Single changes to a minibinder against an Allomuricauda MPN domain

The target was an MPN domain-containing protein from Allomuricauda, possibly a single domain of the full protein.

Target sequence: MNVDESKHREKHISGTADIAQIMLNILWRQNRLHRKKEYFWTIGLNIGNDIEYIELVTIGTSNRNILKPVEVLSMPVSKNCKKIILCHNHPSGKLEPSEADLEFTEKMKLAAALMEIEVLDHIIITEMNYETI

Starting binder, 68 residues: MTLEELFSLLNPDEAEKFEELRRKLARYMARYAKFRESGRPTPRDFREYEEFDELFEILLQFVLRAAQ

Structure prediction before any mutation:
């Protein structure tokens, strides 16, 4: 689970689909039991839209209101990344964001703005597909 | 709302205090991120975690009110 995300470093991103494909591949490296868990990642980008890092922030139940801004934003602040993408999976296979997902996304956008960080997107993935919030 | 827009709503003393708190949060977050890279931090290793999380919420509420 502590994947060395540095092997994705400097990959240029042209759009959401590029990130989604990378995250789908990461999810598929998990065994079947682990793919039933909900993971939350952040992806940090430099000004040229190259990946600086991918961090697995948490593993667990889908209760987004437990995940605090300091946990989400500590890595991009530490690495001086000004652009991030949020990503989590739905083990159910349903792409529709929950109300909690929507509320969490808005809170994180405000929190990131306080740190001069832009949240470019929040991607929901399943084993087969993705959607953005 | 951008930081520039927020600062346009604050008097100089408020803006200075707000920026001081933001810098404290940024330093804490950097320390927390480095600690996470080295292993499994516990809440005891970050006793100030709850204090800084509370300050973060205060700043967020301030931004939300200013945006109204």

All structures and binding outcomes described here were computed predictions, and none was measured experimentally.

The first trial changed the binder's R to D at position 22, in helix 2, and was predicted to impair binding. R22 had lain against target L114 and M115, hydrogen-bonded to the L114 backbone and formed a salt bridge with E116. The variant could not be placed reliably on the target. Aspartate probably could not replace those bonds and brought a like charge near E116. The starting binder remained the best design so far.

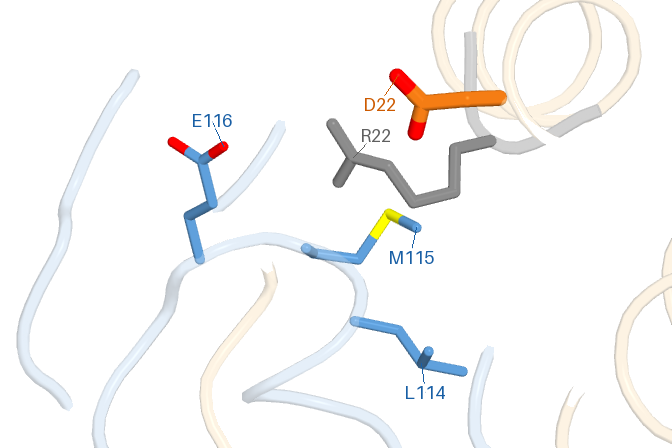
R to D at position 22 near target L114, M115 and E116, with the variant overlaid on the earlier pose, the old side chain gray, the new one orange and target residues blue. Here and below, any dashes link polar atoms that lie close in one sampled model; the description keeps to bonds found in a majority of the models.

Changing A to Y at position 26, also in helix 2, left predicted binding about the same. Alanine had only grazed target V77 and M115, whereas tyrosine rested against M115. Contacts elsewhere were both gained and lost, with no evident net benefit, and alanine was retained.

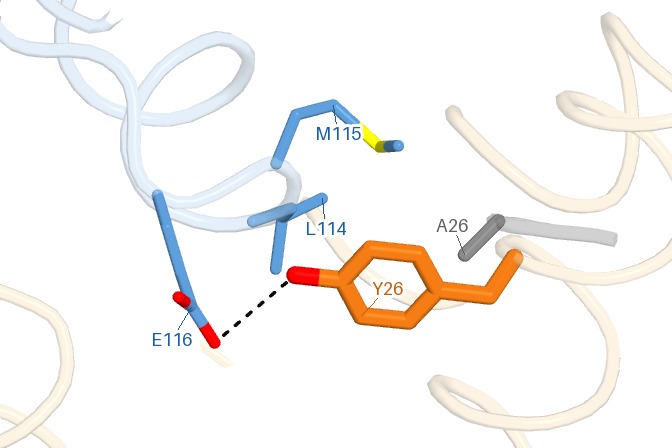
A to Y at position 26 near target L114, M115 and E116, with the old binder overlaid on the new pose.

With A to E at position 33, further along helix 2, the modelled interaction was essentially unchanged. Glutamate kept alanine's contact with target S74 and also reached S78, but formed no salt bridge. The change was not kept.

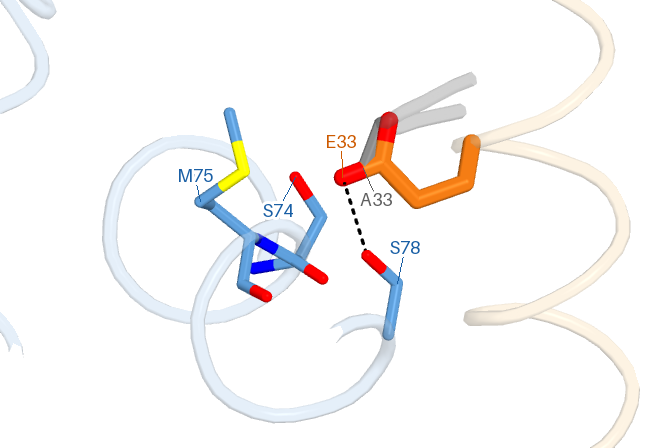
A to E at position 33, beside target S74, M75 and S78.

The next trial, R to H at position 36 in helix 2, made little difference to predicted binding. Arginine had formed a salt bridge with target E55, which the shorter histidine hardly reached. That bridge therefore seemed dispensable, although arginine stayed in place.

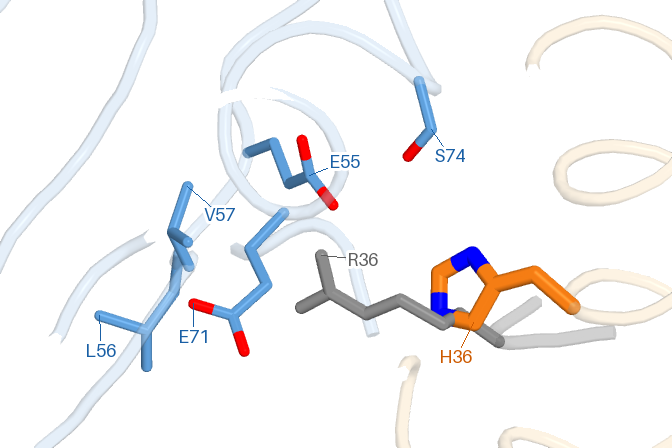
R to H at position 36, with target E55, E71 and S74 among the residues drawn.

Changing L to I at position 6, in helix 1, was predicted to improve binding. Neither residue touched the target consistently. Elsewhere, binder P43 met target E71 and binder F52 met target V70, while binder L3 left target L114. The same shifts had accompanied Y26 without benefit, so the contacts did not explain the gain. This variant became the best design so far.

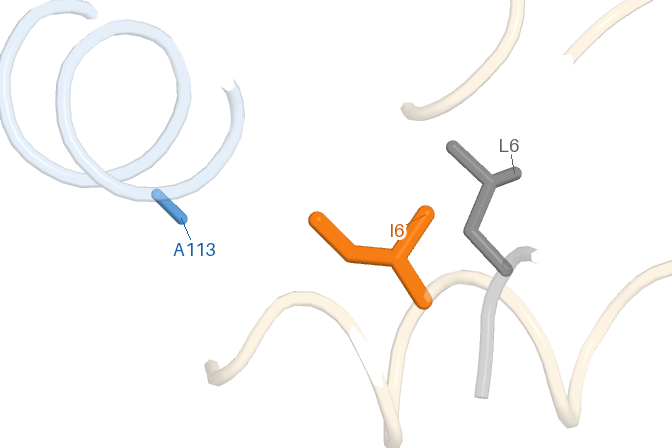
L to I at position 6, near target A113.

P to D at position 41, in a binder loop, had no clear effect on the modelled interaction. Neither side chain made lasting contact with the target, so the added charge had no apparent partner. Proline was retained.

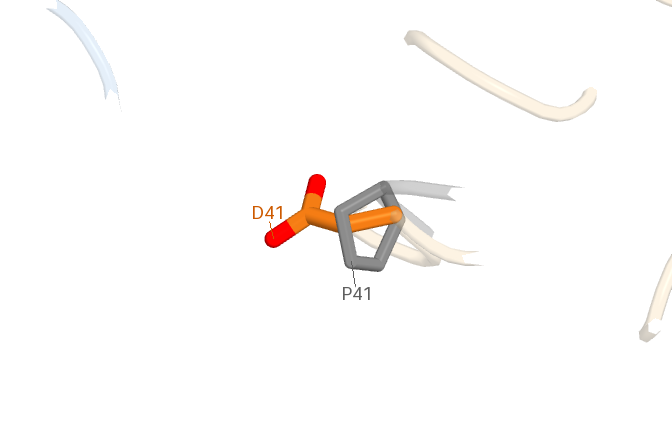
P to D at position 41, with the old binder overlaid on the new pose and no target residue close enough to draw.

With A to V at position 33, the modelled interaction got much stronger. In the best design so far, A33 no longer had a stable target contact, whereas valine nestled against target V77 and S78. Binder L25 also gained contact with target L114 as binder L60 lost it, and binder E37 hydrogen-bonded to target S78. Because glutamate had reached S78 without benefit, a compact nonpolar group against V77 was probably what mattered. V33 was carried forward with I6.

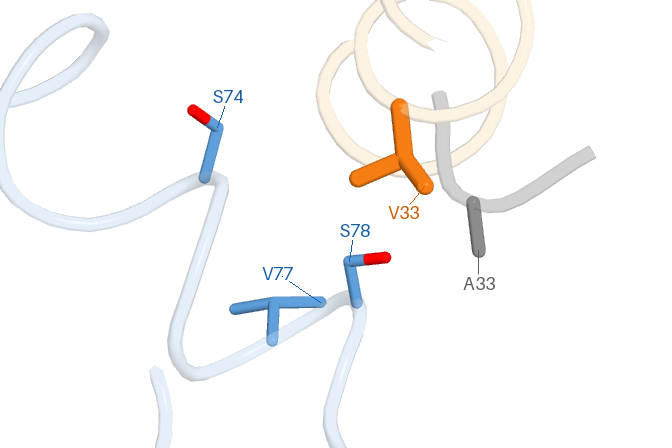
A to V at position 33, beside target S74, V77 and S78.

Changing L to I at position 60, in helix 3, was predicted to improve binding. Leucine had touched target K107, L110 and A111, and isoleucine kept only K107 and A111. Its branched shape may have fitted better, but the contacts alone did not account for the result. I60 joined I6 and V33 in the best design so far.

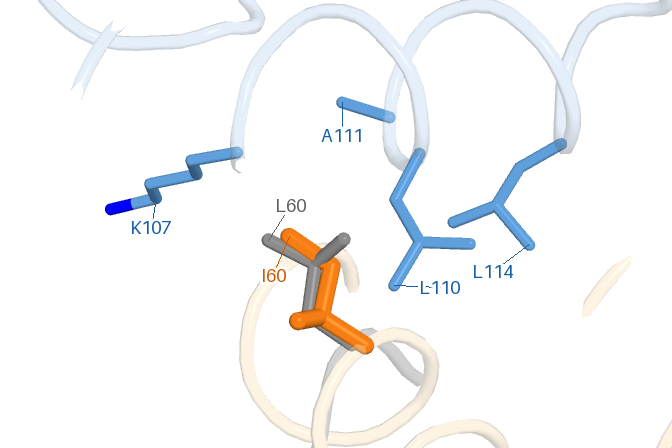
L to I at position 60, beside target K107, L110, A111 and L114.

Predicted binding held roughly level after the change of F to M at position 56, in helix 3. Phenylalanine had spanned a nonpolar patch of target P69, V70, L73, A111, L114 and M115. Methionine reached only P69, V70 and A111, suggesting that full coverage by this residue was not essential. Phenylalanine was kept.

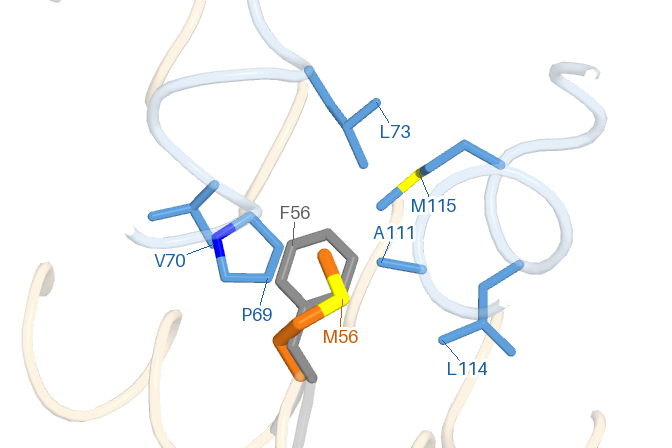
F to M at position 56, among target P69, V70, L73, A111, L114 and M115.

The modelled interaction got weaker with L to Y at position 3, in helix 1. Both residues lay against target E116, and binder R22 gained a contact there. However, binder L25 lost target L114, binder M29 lost target M115, and the salt bridge from binder R36 to target E55 disappeared. Replacing leucine may have altered how helix 2 sat on the target. The change was discarded.

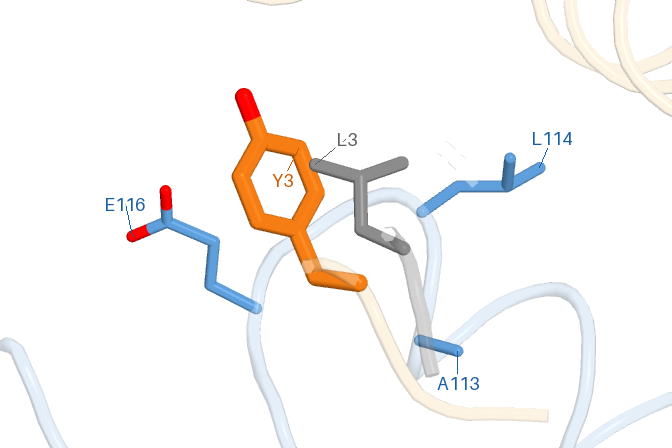
L to Y at position 3, near target A113, L114 and E116.

L to Y at position 25, in helix 2, was predicted to impair binding. Tyrosine touched target L114 and M115 just as leucine had, but binder F56 lost target V70, L73 and M115 and gained K107. New contacts from binder A26 and M29 did not compensate. The larger ring probably crowded its neighbours in the interface, and leucine was retained.

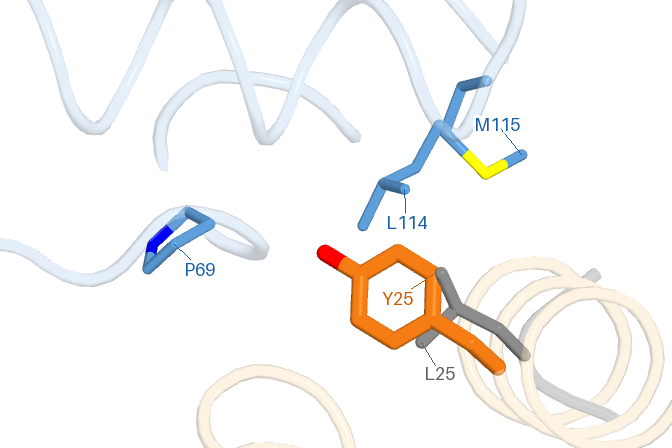
L to Y at position 25, beside target P69, L114 and M115.

Changing E to D at position 57, in helix 3, left the modelled interaction much as it was. Both acids formed a salt bridge with target K107, whose flexible side chain could presumably accommodate either length. Glutamate stayed.

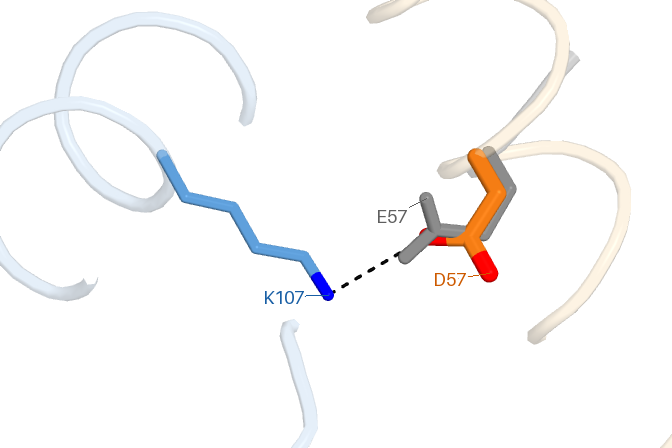
E to D at position 57, beside target K107.

P to D at position 43, in the loop, produced no appreciable shift in predicted binding. Proline had rested against target E71, while aspartate made no persistent target contact. Binder Y49 gained a close contact with E71 amid other gains and losses, so the proline contact appeared replaceable. The change was not adopted.

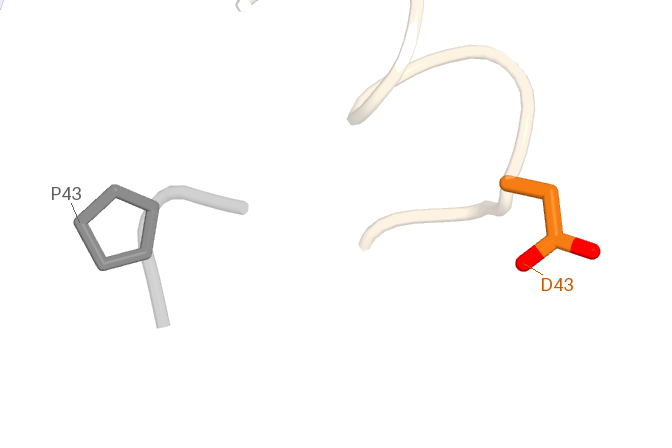
P to D at position 43, with the old binder overlaid on the new pose and no target residue close enough to draw.

Changing L to T at position 3 weakened the modelled interaction. Threonine kept the contact with target E116 and added a hydrogen bond to the A113 backbone, and binder I6 reached target L110, A113 and L114. Yet binder L25 lost target L114, as it had with Y3, binder F56 lost target V70, and binder R36 lost its hydrogen bond to target S74. Both a larger and a smaller polar residue had now fared worse, suggesting that leucine helped position the rest of the interface. It was kept.

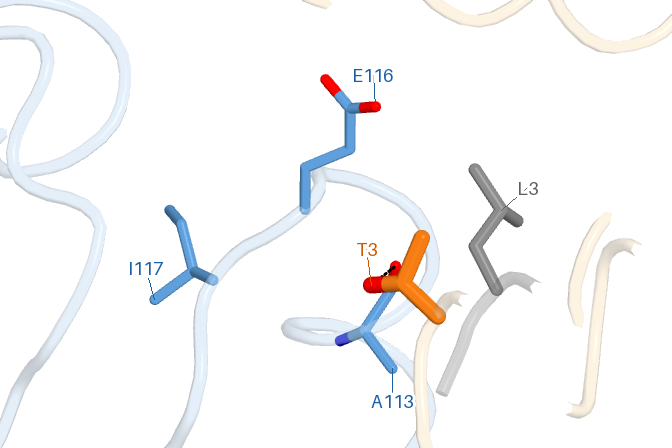
L to T at position 3, near target A113, E116 and I117.

With F to Y at position 56, predicted binding was about the same. Tyrosine kept target P69, A111 and L114 and hydrogen-bonded to the A111 backbone, but gave up V70, L73 and M115. The new bond may have offset the lost nonpolar contact. Phenylalanine again remained.

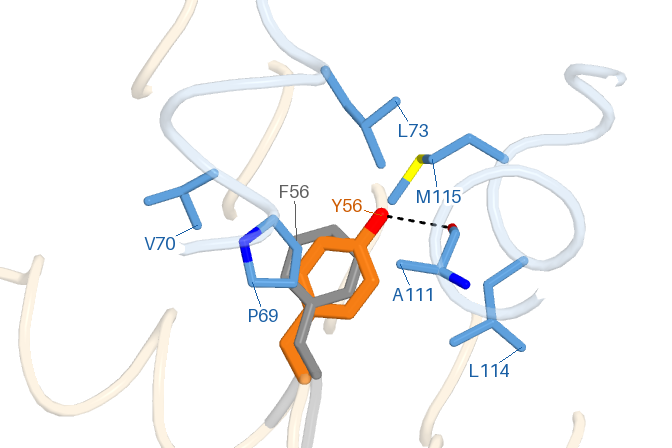
F to Y at position 56, among target P69, V70, L73, A111, L114 and M115.

M to V at position 29, in helix 2, was predicted to impair binding. Methionine had reached target L73, S74, V77 and M115, whereas valine touched only M115. The short, branched side chain probably left this largely nonpolar site underfilled, and the change was dropped.

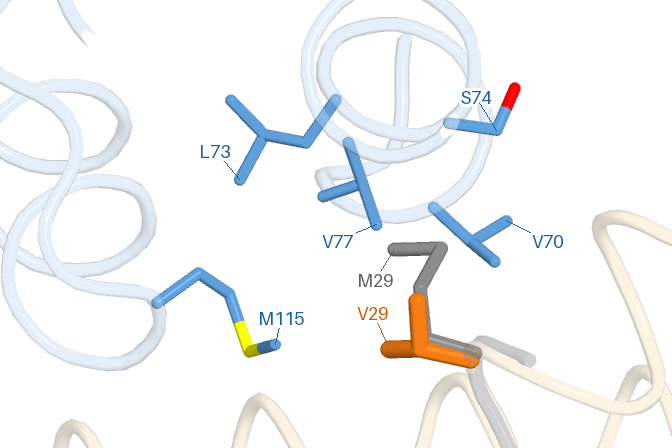
M to V at position 29, among target V70, L73, S74, V77 and M115.

The modelled interaction was little affected by R to K at position 36. Lysine preserved the hydrogen bond to target S74 but lost the salt bridge with E55. As with histidine, that loss carried no clear cost. Arginine was retained.

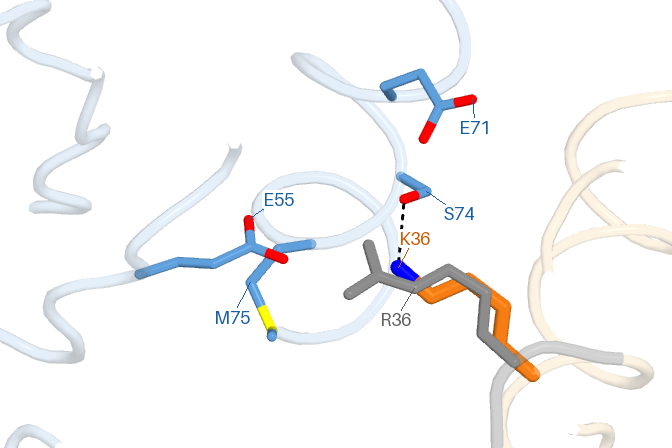
R to K at position 36, near target E55, E71, S74 and M75.

With M to Y at position 29, the modelled interaction got weaker. Tyrosine still touched target L73, V77 and M115 but lost S74, and binder V63 lost target L110. Taken with the valine result, this suggested that the site needed methionine's flexible reach more than bulk. Methionine stayed.

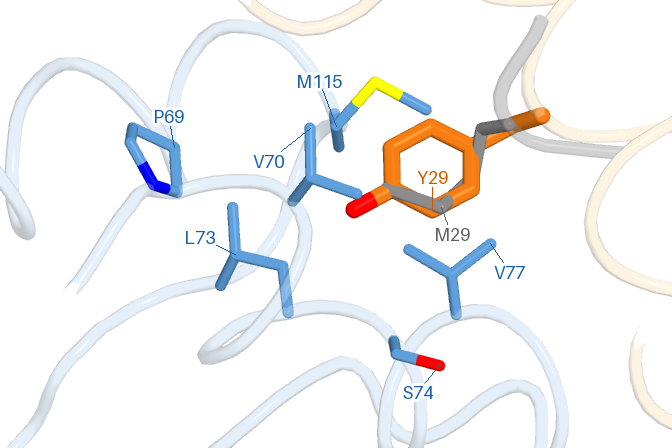
M to Y at position 29, among target P69, V70, L73, S74, V77 and M115.

The best design overall combined L to I at position 6, A to V at position 33 and L to I at position 60. It was predicted to bind much better than the starting binder, and its interface was modelled with confidence.

Final binder: MTLEEIFSLLNPDEAEKFEELRRKLARYMARYVKFRESGRPTPRDFREYEEFDELFEILIQFVLRAAQ

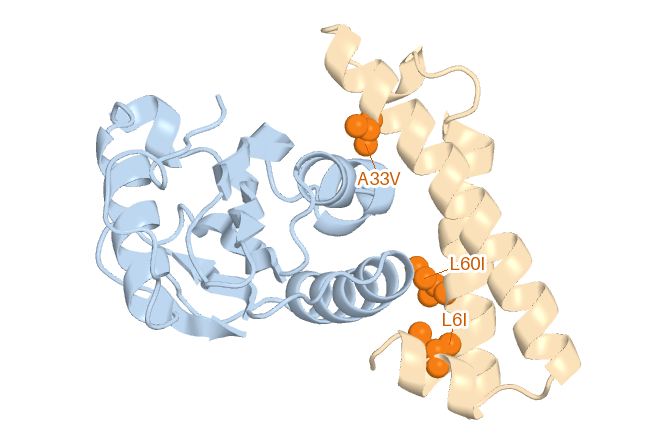
The final complex, with the target pale blue, the binder pale orange and side chains that differ from the start shown as orange spheres.

The predictions favored a binder whose helices 2 and 3 covered the target's nonpolar surface around V70, L73, V77, A111, L114 and M115. On the binder, they favored leucine at 25, flexible methionine at 29, compact valine at 33 against target V77, and isoleucine at 60 against target K107 and A111. Binder position 56 accepted phenylalanine, methionine or tyrosine. In helix 1, leucine at 3 and isoleucine at 6 were preferred, probably for indirect reasons.

Among the binder's polar residues, the predictions favored keeping R22, which hydrogen-bonded to the backbone of target L114. Either acid served at position 57 opposite target K107, while position 36 and loop positions 41 and 43 tolerated the changes tried. They argued against aspartate at 22 near target E116, tyrosine at 3, 25 or 29, threonine at 3 and valine at 29.